# A minibinder on the strands and loops of an Enterococcus acetyltransferase

The surface covered by this binder was a stretch of β-strands and adjoining loops on the [ribosomal protein bS18]-alanine N-acetyltransferase of Enterococcus. It combined hydrophobic side chains with a cluster of acidic ones, and a 75-residue minibinder met it with helices and two strands.

Target sequence: MIKDKNNFTTDILSEILFQIADVSYPNGSPWSKVQWETDLELPHSFYFIDEQADKVVGFLACHLVVDEIEIMQVAVHPAQQKQGIAQQLLEQLASFAREKAAASIFLEVRESNQAAKKAYQKSGFEAIGVRKKYYHAPVEDAIIMLKKVR

Starting binder: MTLEELRKKLPKEIRALFSRFLLEKGILTVDENKKAHFKKVSEEKAKELAKEFYEELKEKGIKINENLAKIFRKL

This is the structural model for those sequences.
């Protein structure tokens, strides 16, 4: 069941998101709990939270500004991977983008993350640029990818 | 030309980056009703910000085709 951030208190949700991100990314959560709290409080942040049997198993965090959506984070708990949860979250985002009449969706991804790049390409994203040395620990370029919605 | 008008002239991929840039500068804000607002600035400040953004595109390695370059040369 996909829930939004308003189904949770910020304190509880920020901890849940931190824990999932920390075990899902090779280098741990990219944001601290406080940074998760800060993002949850932004008026332009939107969250698609997959809760199954009273446990959060994955999420997609994004920003909608004017008519552009930026994917900030996508994470699925390792125990629940290979069940199409990330694809379902991206489909929910696409539906949301159409509902909001968004023009585009964009994101940054590590240059080395071939699986994510292929998944986004299959979903209609294309590479449009590079941010040199954008990521740290380790230092790595980011690929900027964009999907036109309308 | 305003920053909002410049934004509309940009290709979609560049427009998205410009919106993020304006958000970081505090020119573009989103209120509690989820509505976006563009702060009014002088024409001279708008040109300054537009040029700063163009330099940022080059630093990011974003492809600058002739049409895009022409938009910024006319400022």
């Amino acid at each position: 069941m996909i829930k939004d951030k308003n189904n949770f208190t910020t304190d509880i949700l920020s901890e849940i998101l931190f824990q999932i991100a920390d075990v899902s990314y090779p280098n741990g959560s990219p944001w601290s709990k406080v940074q998760w709290e800060t993002d949850l409080e932004l008026p332009h942040s939107f969250y698609f939270i997959d809760e199954q049997a009273d446990k959060v198993v994955g999420f997609l965090a994004c920003h909608l500004v004017v008519d552009e959506i930026e994917i900030m984070q996508v994470a699925v708990h390792p125990a629940q991977q290979k069940q199409g949860i990330a694809q379902q979250l991206l489909e929910q985002l696409a539906s949301f983008a159409r509902e909001k009449a968004a023009a585009s969706i964009f994101l940054e991804v590590r240059e080395s993350n071939q699986a994510a790049k292929k998944a986004y390409q299959k979903s209609g994203f294309e590479a449009i640029g590079v941010r040199k040395k954008y990521y740290h620990a380790p230092v790595e370029d980011a690929i900027i990818m964009l999907k036109k919605v309308r | 030309m305003t920053l909002e008008e410049l934004r509309k002239k940009l290709p979609k991929e560049i427009r998205a980056l410009f919106s993020r840039f304006l958000l970081e500068k505090g020119i573009l804000t989103v209120d509690e009703n989820k509505k976006a607002h563009f702060k009014k600035v002088s024409e001279e400040k708008a040109k300054e910000l537009a040029k700063e953004f163009y330099e940022e595109l080059k630093e990011k390695g974003i492809k600058i085709n002739e049409n895009l370059a022409k938009i910024f040369r006319k400022l």

At the outset, binder helix 2 lay across target Glu68, Glu70, Phe106, Ile128 and Leu146. The binder's strands covered target Pro43, His44, Phe46, Val65 and Val66, while helix 1 reached target Asp67 and helix 3 approached target Arg131.

All structures, and every gain or loss in binding, were computed predictions that no measurement confirmed. Each design was made from, and compared with, the best one so far, called the parent.

## The helices over the target's strands

The first design, L17F, underperformed the parent in silico. Leu17, on binder helix 2, had only grazed target Phe106, whereas the phenylalanine settled against target Ile144. An added hydrophobic contact would ordinarily look useful, so the contacts did not explain the result.

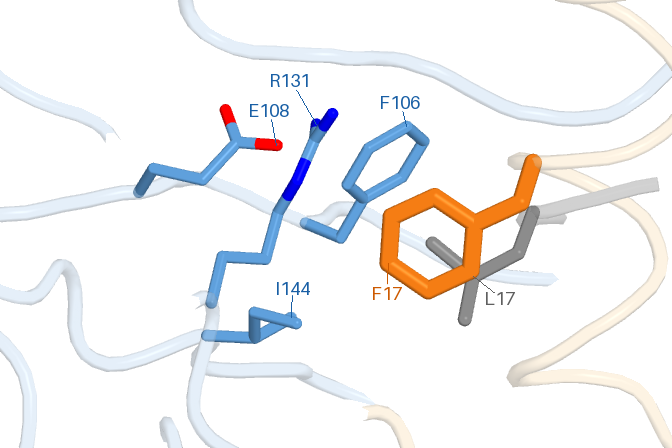
Binder replacement L17F, with the old side chain in gray, the new one in orange, and target Phe106, Glu108, Arg131 and Ile144 in blue. These views use one predicted model apiece and draw its polar contacts as dashes; the description keeps to bonds found in a majority of the models.

A16I, one residue earlier, was predicted to be damaging. Both alanine and isoleucine rested on target Glu68 and Phe106, so the larger side chain found no new partner. Elsewhere, binder Leu23 gained contact with target Val65 and binder Lys60 lost its packing against target Arg131, suggesting that the extra bulk shifted the binder.

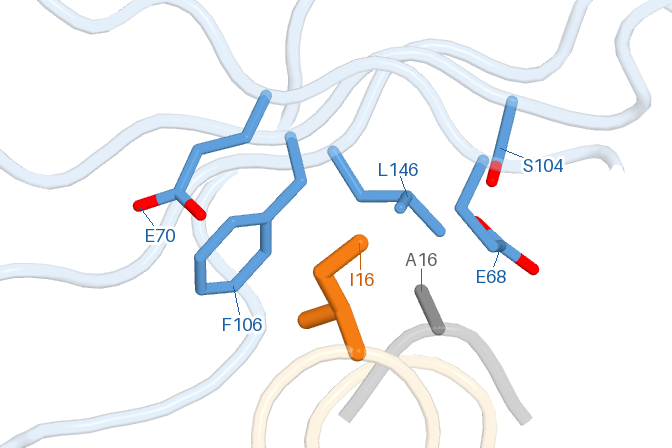
A16I beside target Glu68, Glu70, Ser104, Phe106 and Leu146.

On helix 3, K60F outperformed the parent by a wide margin in silico. The lysine had lain against target Arg131, bringing two positive charges together. Phenylalanine kept that packing, reached target Ile144 and formed a backbone-to-backbone hydrogen bond with target Val130. Binder Leu17 also gained target Ile144, and binder Arg20 a hydrogen bond to target Tyr134. Relief of repulsion and better hydrophobic burial probably both contributed. This design became the parent.

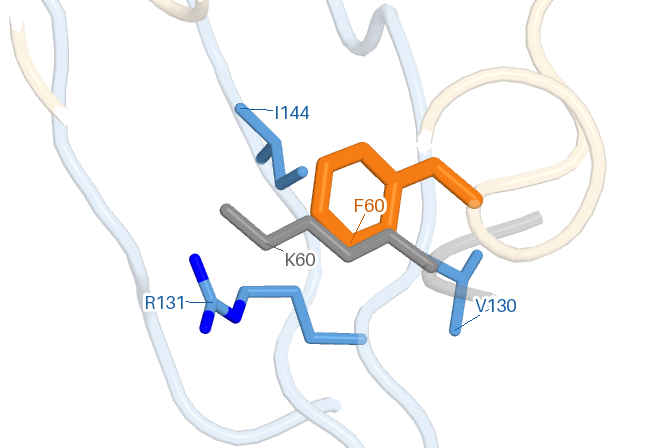
K60F with target Val130, Arg131 and Ile144.

The charge reversal K12E, on helix 2, was predicted to be tolerated, leaving the design about level with the parent. Lys12 had touched target Ala103 and hydrogen-bonded to the backbone of target Arg150. Glutamate only skimmed that region, and binder Arg15 now lay near the like charge of Arg150. The lysine's contacts appeared dispensable, but the replacement offered no gain and was not kept.

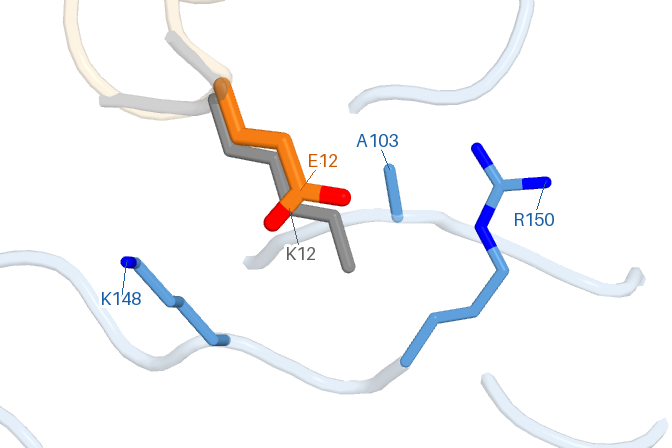
K12E near target Ala103, Lys148 and Arg150.

Further along that helix, S19L underperformed in silico. The serine's hydrogen bond to target Glu68 gave way to leucine packing against target Val66 and Glu68. Binder Arg7 lost its salt bridge to Glu68, and both it and binder Leu28 came off Val66. The leucine seemed to deprive a carboxylate of polar partners while crowding its own neighbours.

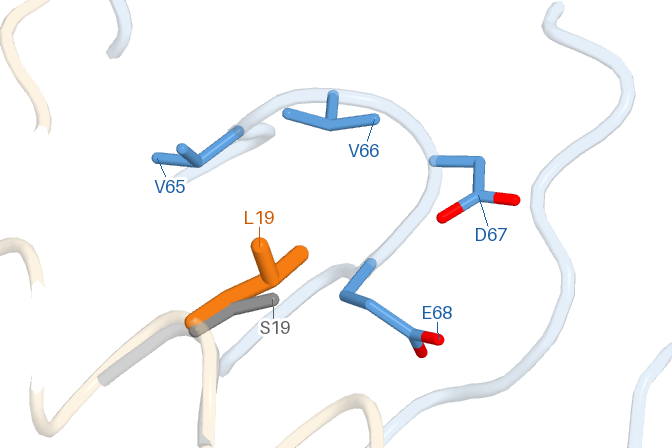
S19L with target Val65, Val66, Asp67 and Glu68.

## The His44 loop and the patch around Ile128 of the target

L17A+K34Y, combining replacements on helix 2 and strand 2, was predicted to be severely damaging. In the parent, Leu17 had rested on target Ile144, while Lys34 lay against target Pro43 and Phe46 and hydrogen-bonded to the Pro43 backbone. The new binder could not be placed reliably on the target, so there were no contacts to compare, and this design alone could not separate the two effects.

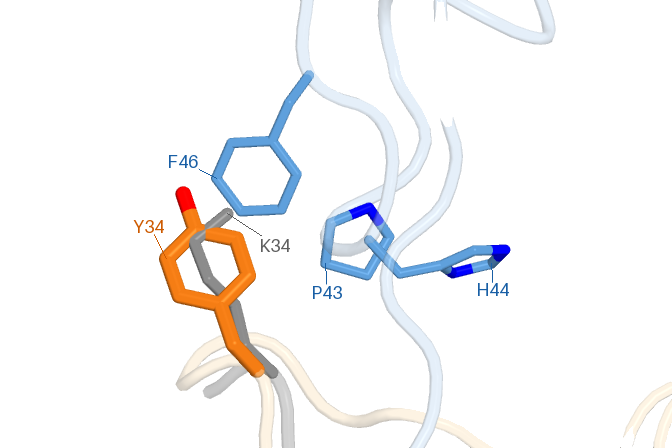
The K34Y replacement of L17A+K34Y, with target Pro43, His44 and Phe46.

With V30T on strand 1, the design underperformed in silico. Threonine, close to valine in shape, preserved the packing against target His44 and Val65 and added a hydrogen bond to His44. That bond may not have repaid the cost of removing water from a hydroxyl in a partly hydrophobic site.

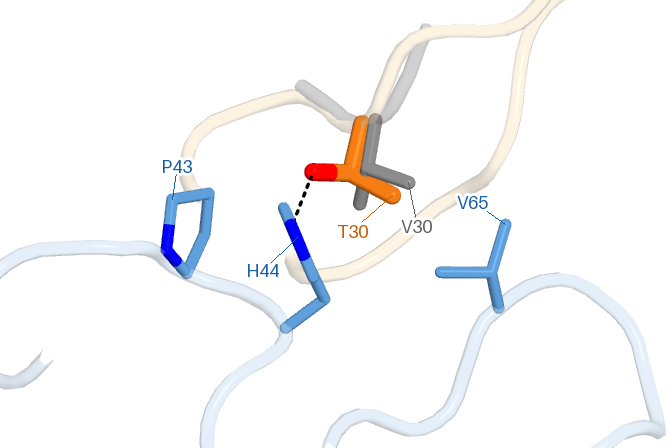
V30T beside target Pro43, His44 and Val65.

I62F, in a binder loop, was predicted to be damaging. Isoleucine had made glancing contact with target Ile128 and Gly129, and the ring packed more fully against Ile128. However, binder Arg20 lost its contact with target Phe106 and its hydrogen bond to target Tyr134. The local gain may have come at the expense of how helix 2 sat.

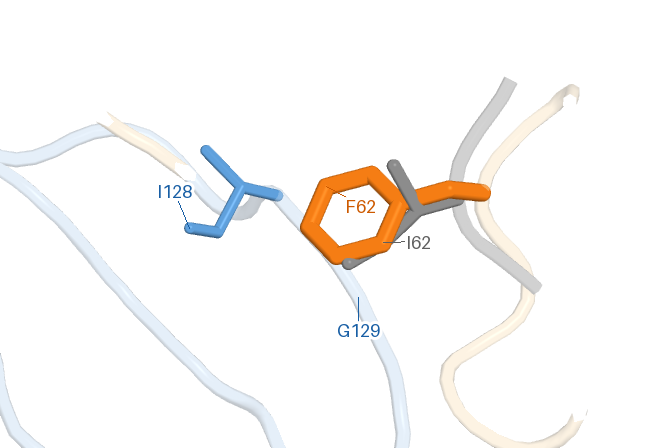
I62F with target Ile128 and Gly129.

L17F, now made in the parent carrying Phe60, underperformed in silico. Where leucine had packed against target Ile144 alone, the ring also reached target Phe106 and Ile128. Binder Arg20 again let go of target Phe106 and Tyr134. Taken with the earlier result, this suggested that an aromatic ring fitted poorly here despite its wider reach.

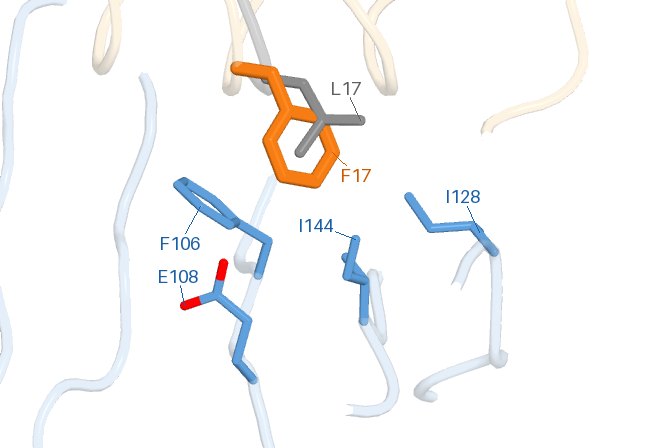
L17F among target Phe106, Glu108, Ile128 and Ile144.

K34Y on its own was predicted to be strongly damaging. Tyrosine remained against target Pro43 and Phe46 but lacked the lysine's hydrogen bond to the Pro43 backbone. The missing bond need not have been the cause, since a large, rigid ring may simply have suited this site badly. The replacement could have accounted for the outcome of L17A+K34Y, leaving the effect of L17A unknown.

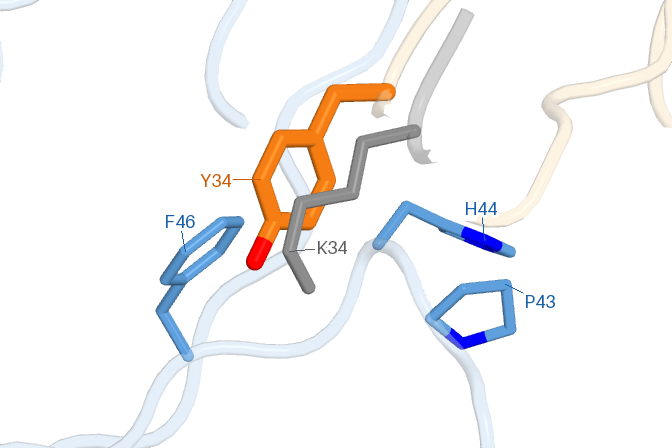
K34Y alone, with target Pro43, His44 and Phe46.

## The target's acidic cluster and Phe106

The helix 2 pair R20V+E24D underperformed the parent heavily in silico. Arg20, although close to the positive charge of target Arg131, had formed salt bridges with target Glu70 and Glu108, hydrogen-bonded to target Tyr134 and leaned on target Phe106. Valine retained only Phe106, and binder Phe60 lost target Ile144. Neither acid at position 24 made a lasting target contact. Losing the arginine was therefore the likelier cause, though the replacements were never separated.

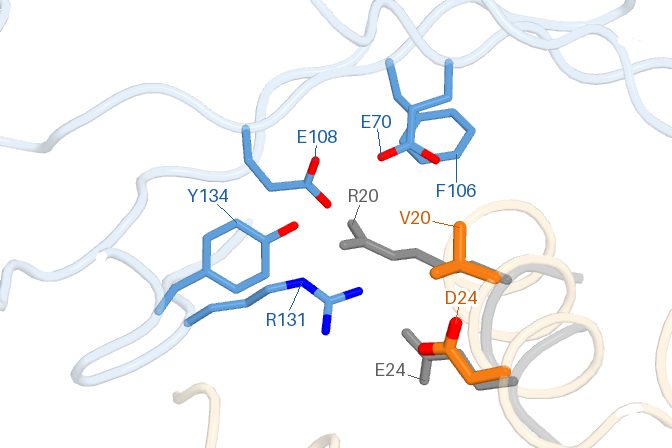
R20V+E24D with target Glu70, Phe106, Glu108, Arg131 and Tyr134.

A16F was predicted to be damaging. The ring kept the alanine's contact with target Phe106 and added target Ile144, while packing against target Glu68 gave way to a backbone hydrogen bond. Nearby, binder Lys12 lost its bond to target Arg150, and binder Glu13 lost both target Leu146 and a salt bridge to target Lys148. Making room for the ring probably displaced that end of helix 2.

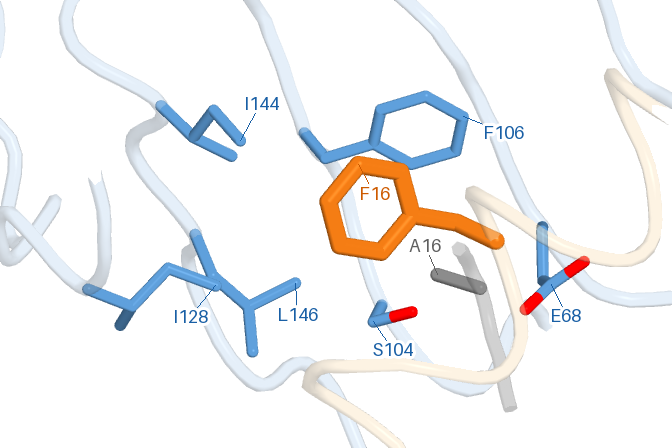
A16F among target Glu68, Ser104, Phe106, Ile128, Ile144 and Leu146.

In helix 1, R7P underperformed by a large margin in silico. Arginine had lain on target Val66 and paired with both Asp67 and Glu68 of the target, whereas proline held no consistent contact. Binder Ala36 also left Val66, and the bridge from binder Glu13 to target Lys148 disappeared. Besides removing a complementary charge, proline may have distorted the helix, as it has no backbone amide hydrogen to donate.

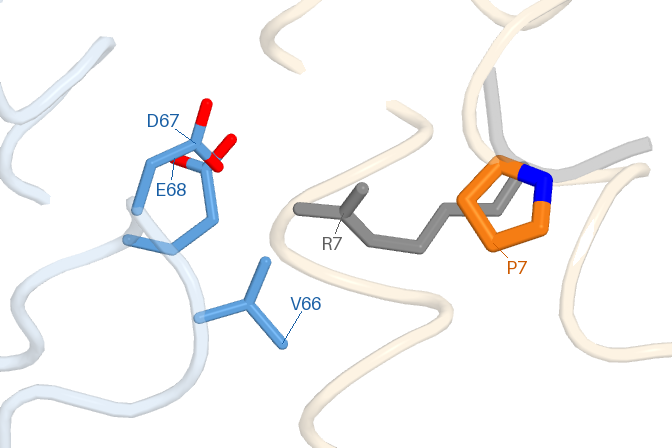
R7P near target Val66, Asp67 and Glu68.

Back on helix 2, A16N was predicted to be highly damaging. Asparagine kept the packing against target Glu68 and Phe106 and added a hydrogen bond to target Ser104, while binder Arg20 lost its bond to target Tyr134. These modest changes hardly explained so large an effect. A plausible reading was that the amide brought both excess bulk and a desolvation cost to a site suited to a methyl group.

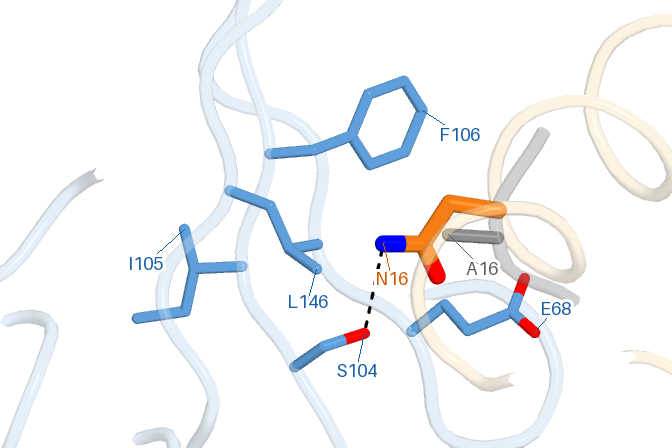
A16N with target Glu68, Ser104, Ile105, Phe106 and Leu146.

## Binder strand 2 and the length of helix 2

L23Y+K34P outperformed the parent in silico. On helix 2, Leu23 had scarcely reached target Val65, whereas the longer tyrosine hydrogen-bonded to target His44. On strand 2, proline gave up the lysine's bond to the target Pro43 backbone and its contact with target Phe46, resting on Pro43 and His44. Both new residues thus engaged the same histidine, and neither could be credited alone. Both were carried into the new parent.

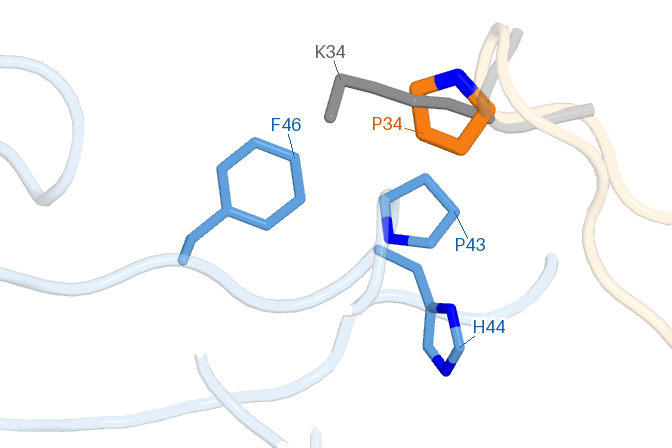
The K34P replacement of L23Y+K34P, with target Pro43, His44 and Phe46.

A16I, repeated in this background, was predicted to be damaging. Isoleucine added target Ile128 and Leu146 to the alanine's contacts, along with a backbone hydrogen bond to target Glu68. Yet binder Arg20 lost its packing against target Glu70 and its bond to target Tyr134, and binder Tyr23 lost its bond to target His44. Once more, bulk at position 16 appeared to unsettle other parts of the interface.

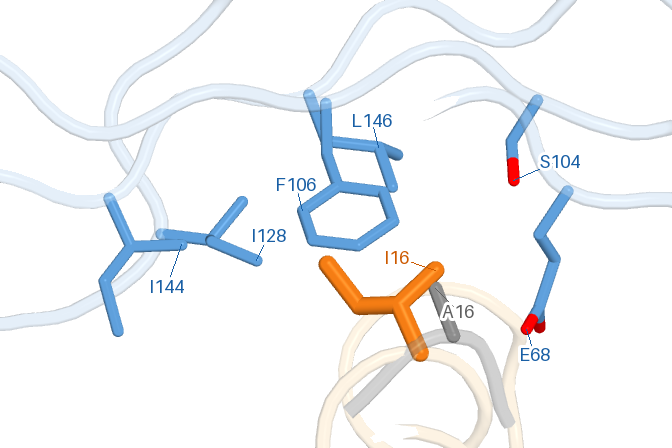
A16I among target Glu68, Ser104, Phe106, Ile128, Ile144 and Leu146.

On strand 2, P34V was predicted to be advantageous. Valine stayed on target His44 and exchanged target Pro43 for Phe46. Binder Leu17 moved from target Ile144 to Phe106, while binder Arg20 lost its packing against target Glu70 and its bond to target Tyr134, so those two contacts were apparently not essential. Valine favors strand geometry and offers a compact hydrophobic surface to an aromatic ring, either of which may have helped. This design became the parent.

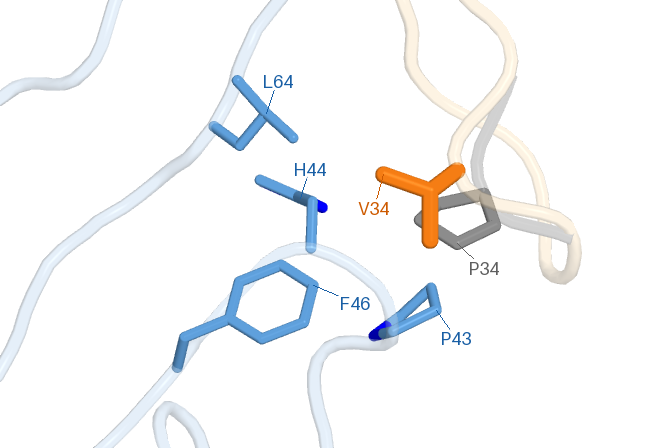
P34V beside target Pro43, His44, Phe46 and Leu64.

R15E+I62A underperformed that parent greatly in silico. Arg15, on helix 2, had only brushed target Glu68, but glutamate put a negative charge near both Asp67 and Glu68 of the target. In the loop, alanine kept a faint contact with target Ile128 and no longer reached Gly129. Binder Tyr23 gained target Val65, while binder Lys12, Glu13 and Leu17 lost target Lys148, Leu146 and Phe106, respectively. Repulsion was the likelier explanation, although a contribution from I62A could not be excluded.

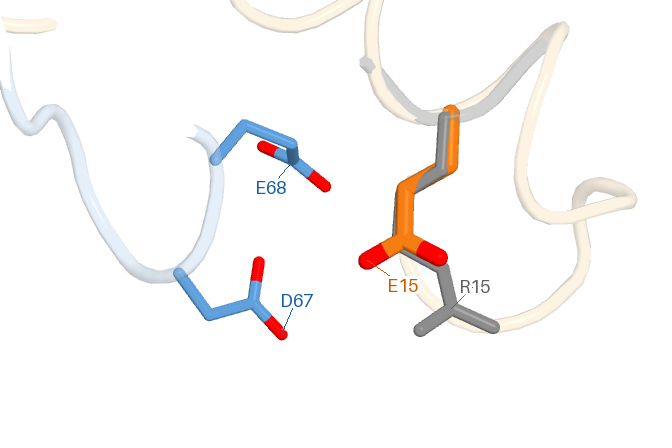
The R15E replacement of R15E+I62A, with target Asp67 and Glu68.

## The interface as a whole

The best design was the one produced by P34V, which differed from the starting binder by L23Y+K34V+K60F. It far outperformed the start in silico, and its interface was predicted with confidence.

Final binder: MTLEELRKKLPKEIRALFSRFLYEKGILTVDENVKAHFKKVSEEKAKELAKEFYEELKEFGIKINENLAKIFRKL

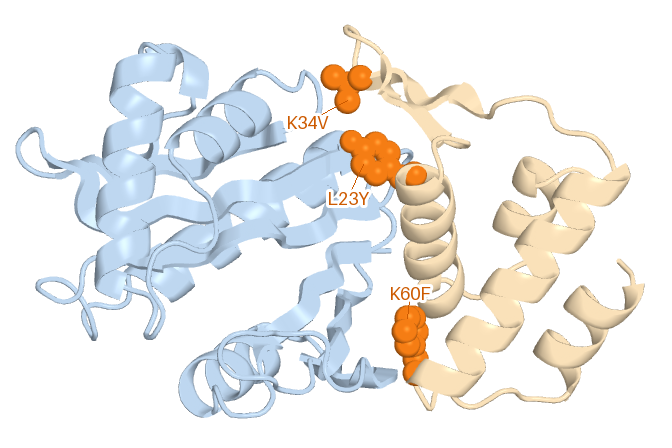
The whole final complex, with the target in pale blue, the binder in pale orange and the side chains that differ from the start as orange spheres.

The predictions favored a binder that met the target's acids with positive or polar groups: Arg7 for target Asp67 and Glu68, Ser19 for Glu68, and probably Arg20 for Glu70 and Glu108. Over target Phe106 they preferred a small alanine at binder position 16, and leucine to phenylalanine at 17. Beside target Arg131 and Ile144, phenylalanine in place of lysine at 60 gave the largest predicted gain. Around target His44 they favored compact valines at 30 and 34, together with a hydrogen-bonding tyrosine at 23 whose own contribution was never isolated. Position 12 tolerated a reversal of charge.

The predictions disfavored larger residues at binder position 16, aromatic rings at 17, 34 and 62, leucine at 19, threonine at 30, proline at 7 and probably a negative charge at 15. Several of these replacements added contacts and still underperformed, so on this surface a side chain's size and polarity, and its effect on its neighbours, seemed to matter more than how much of the target it touched.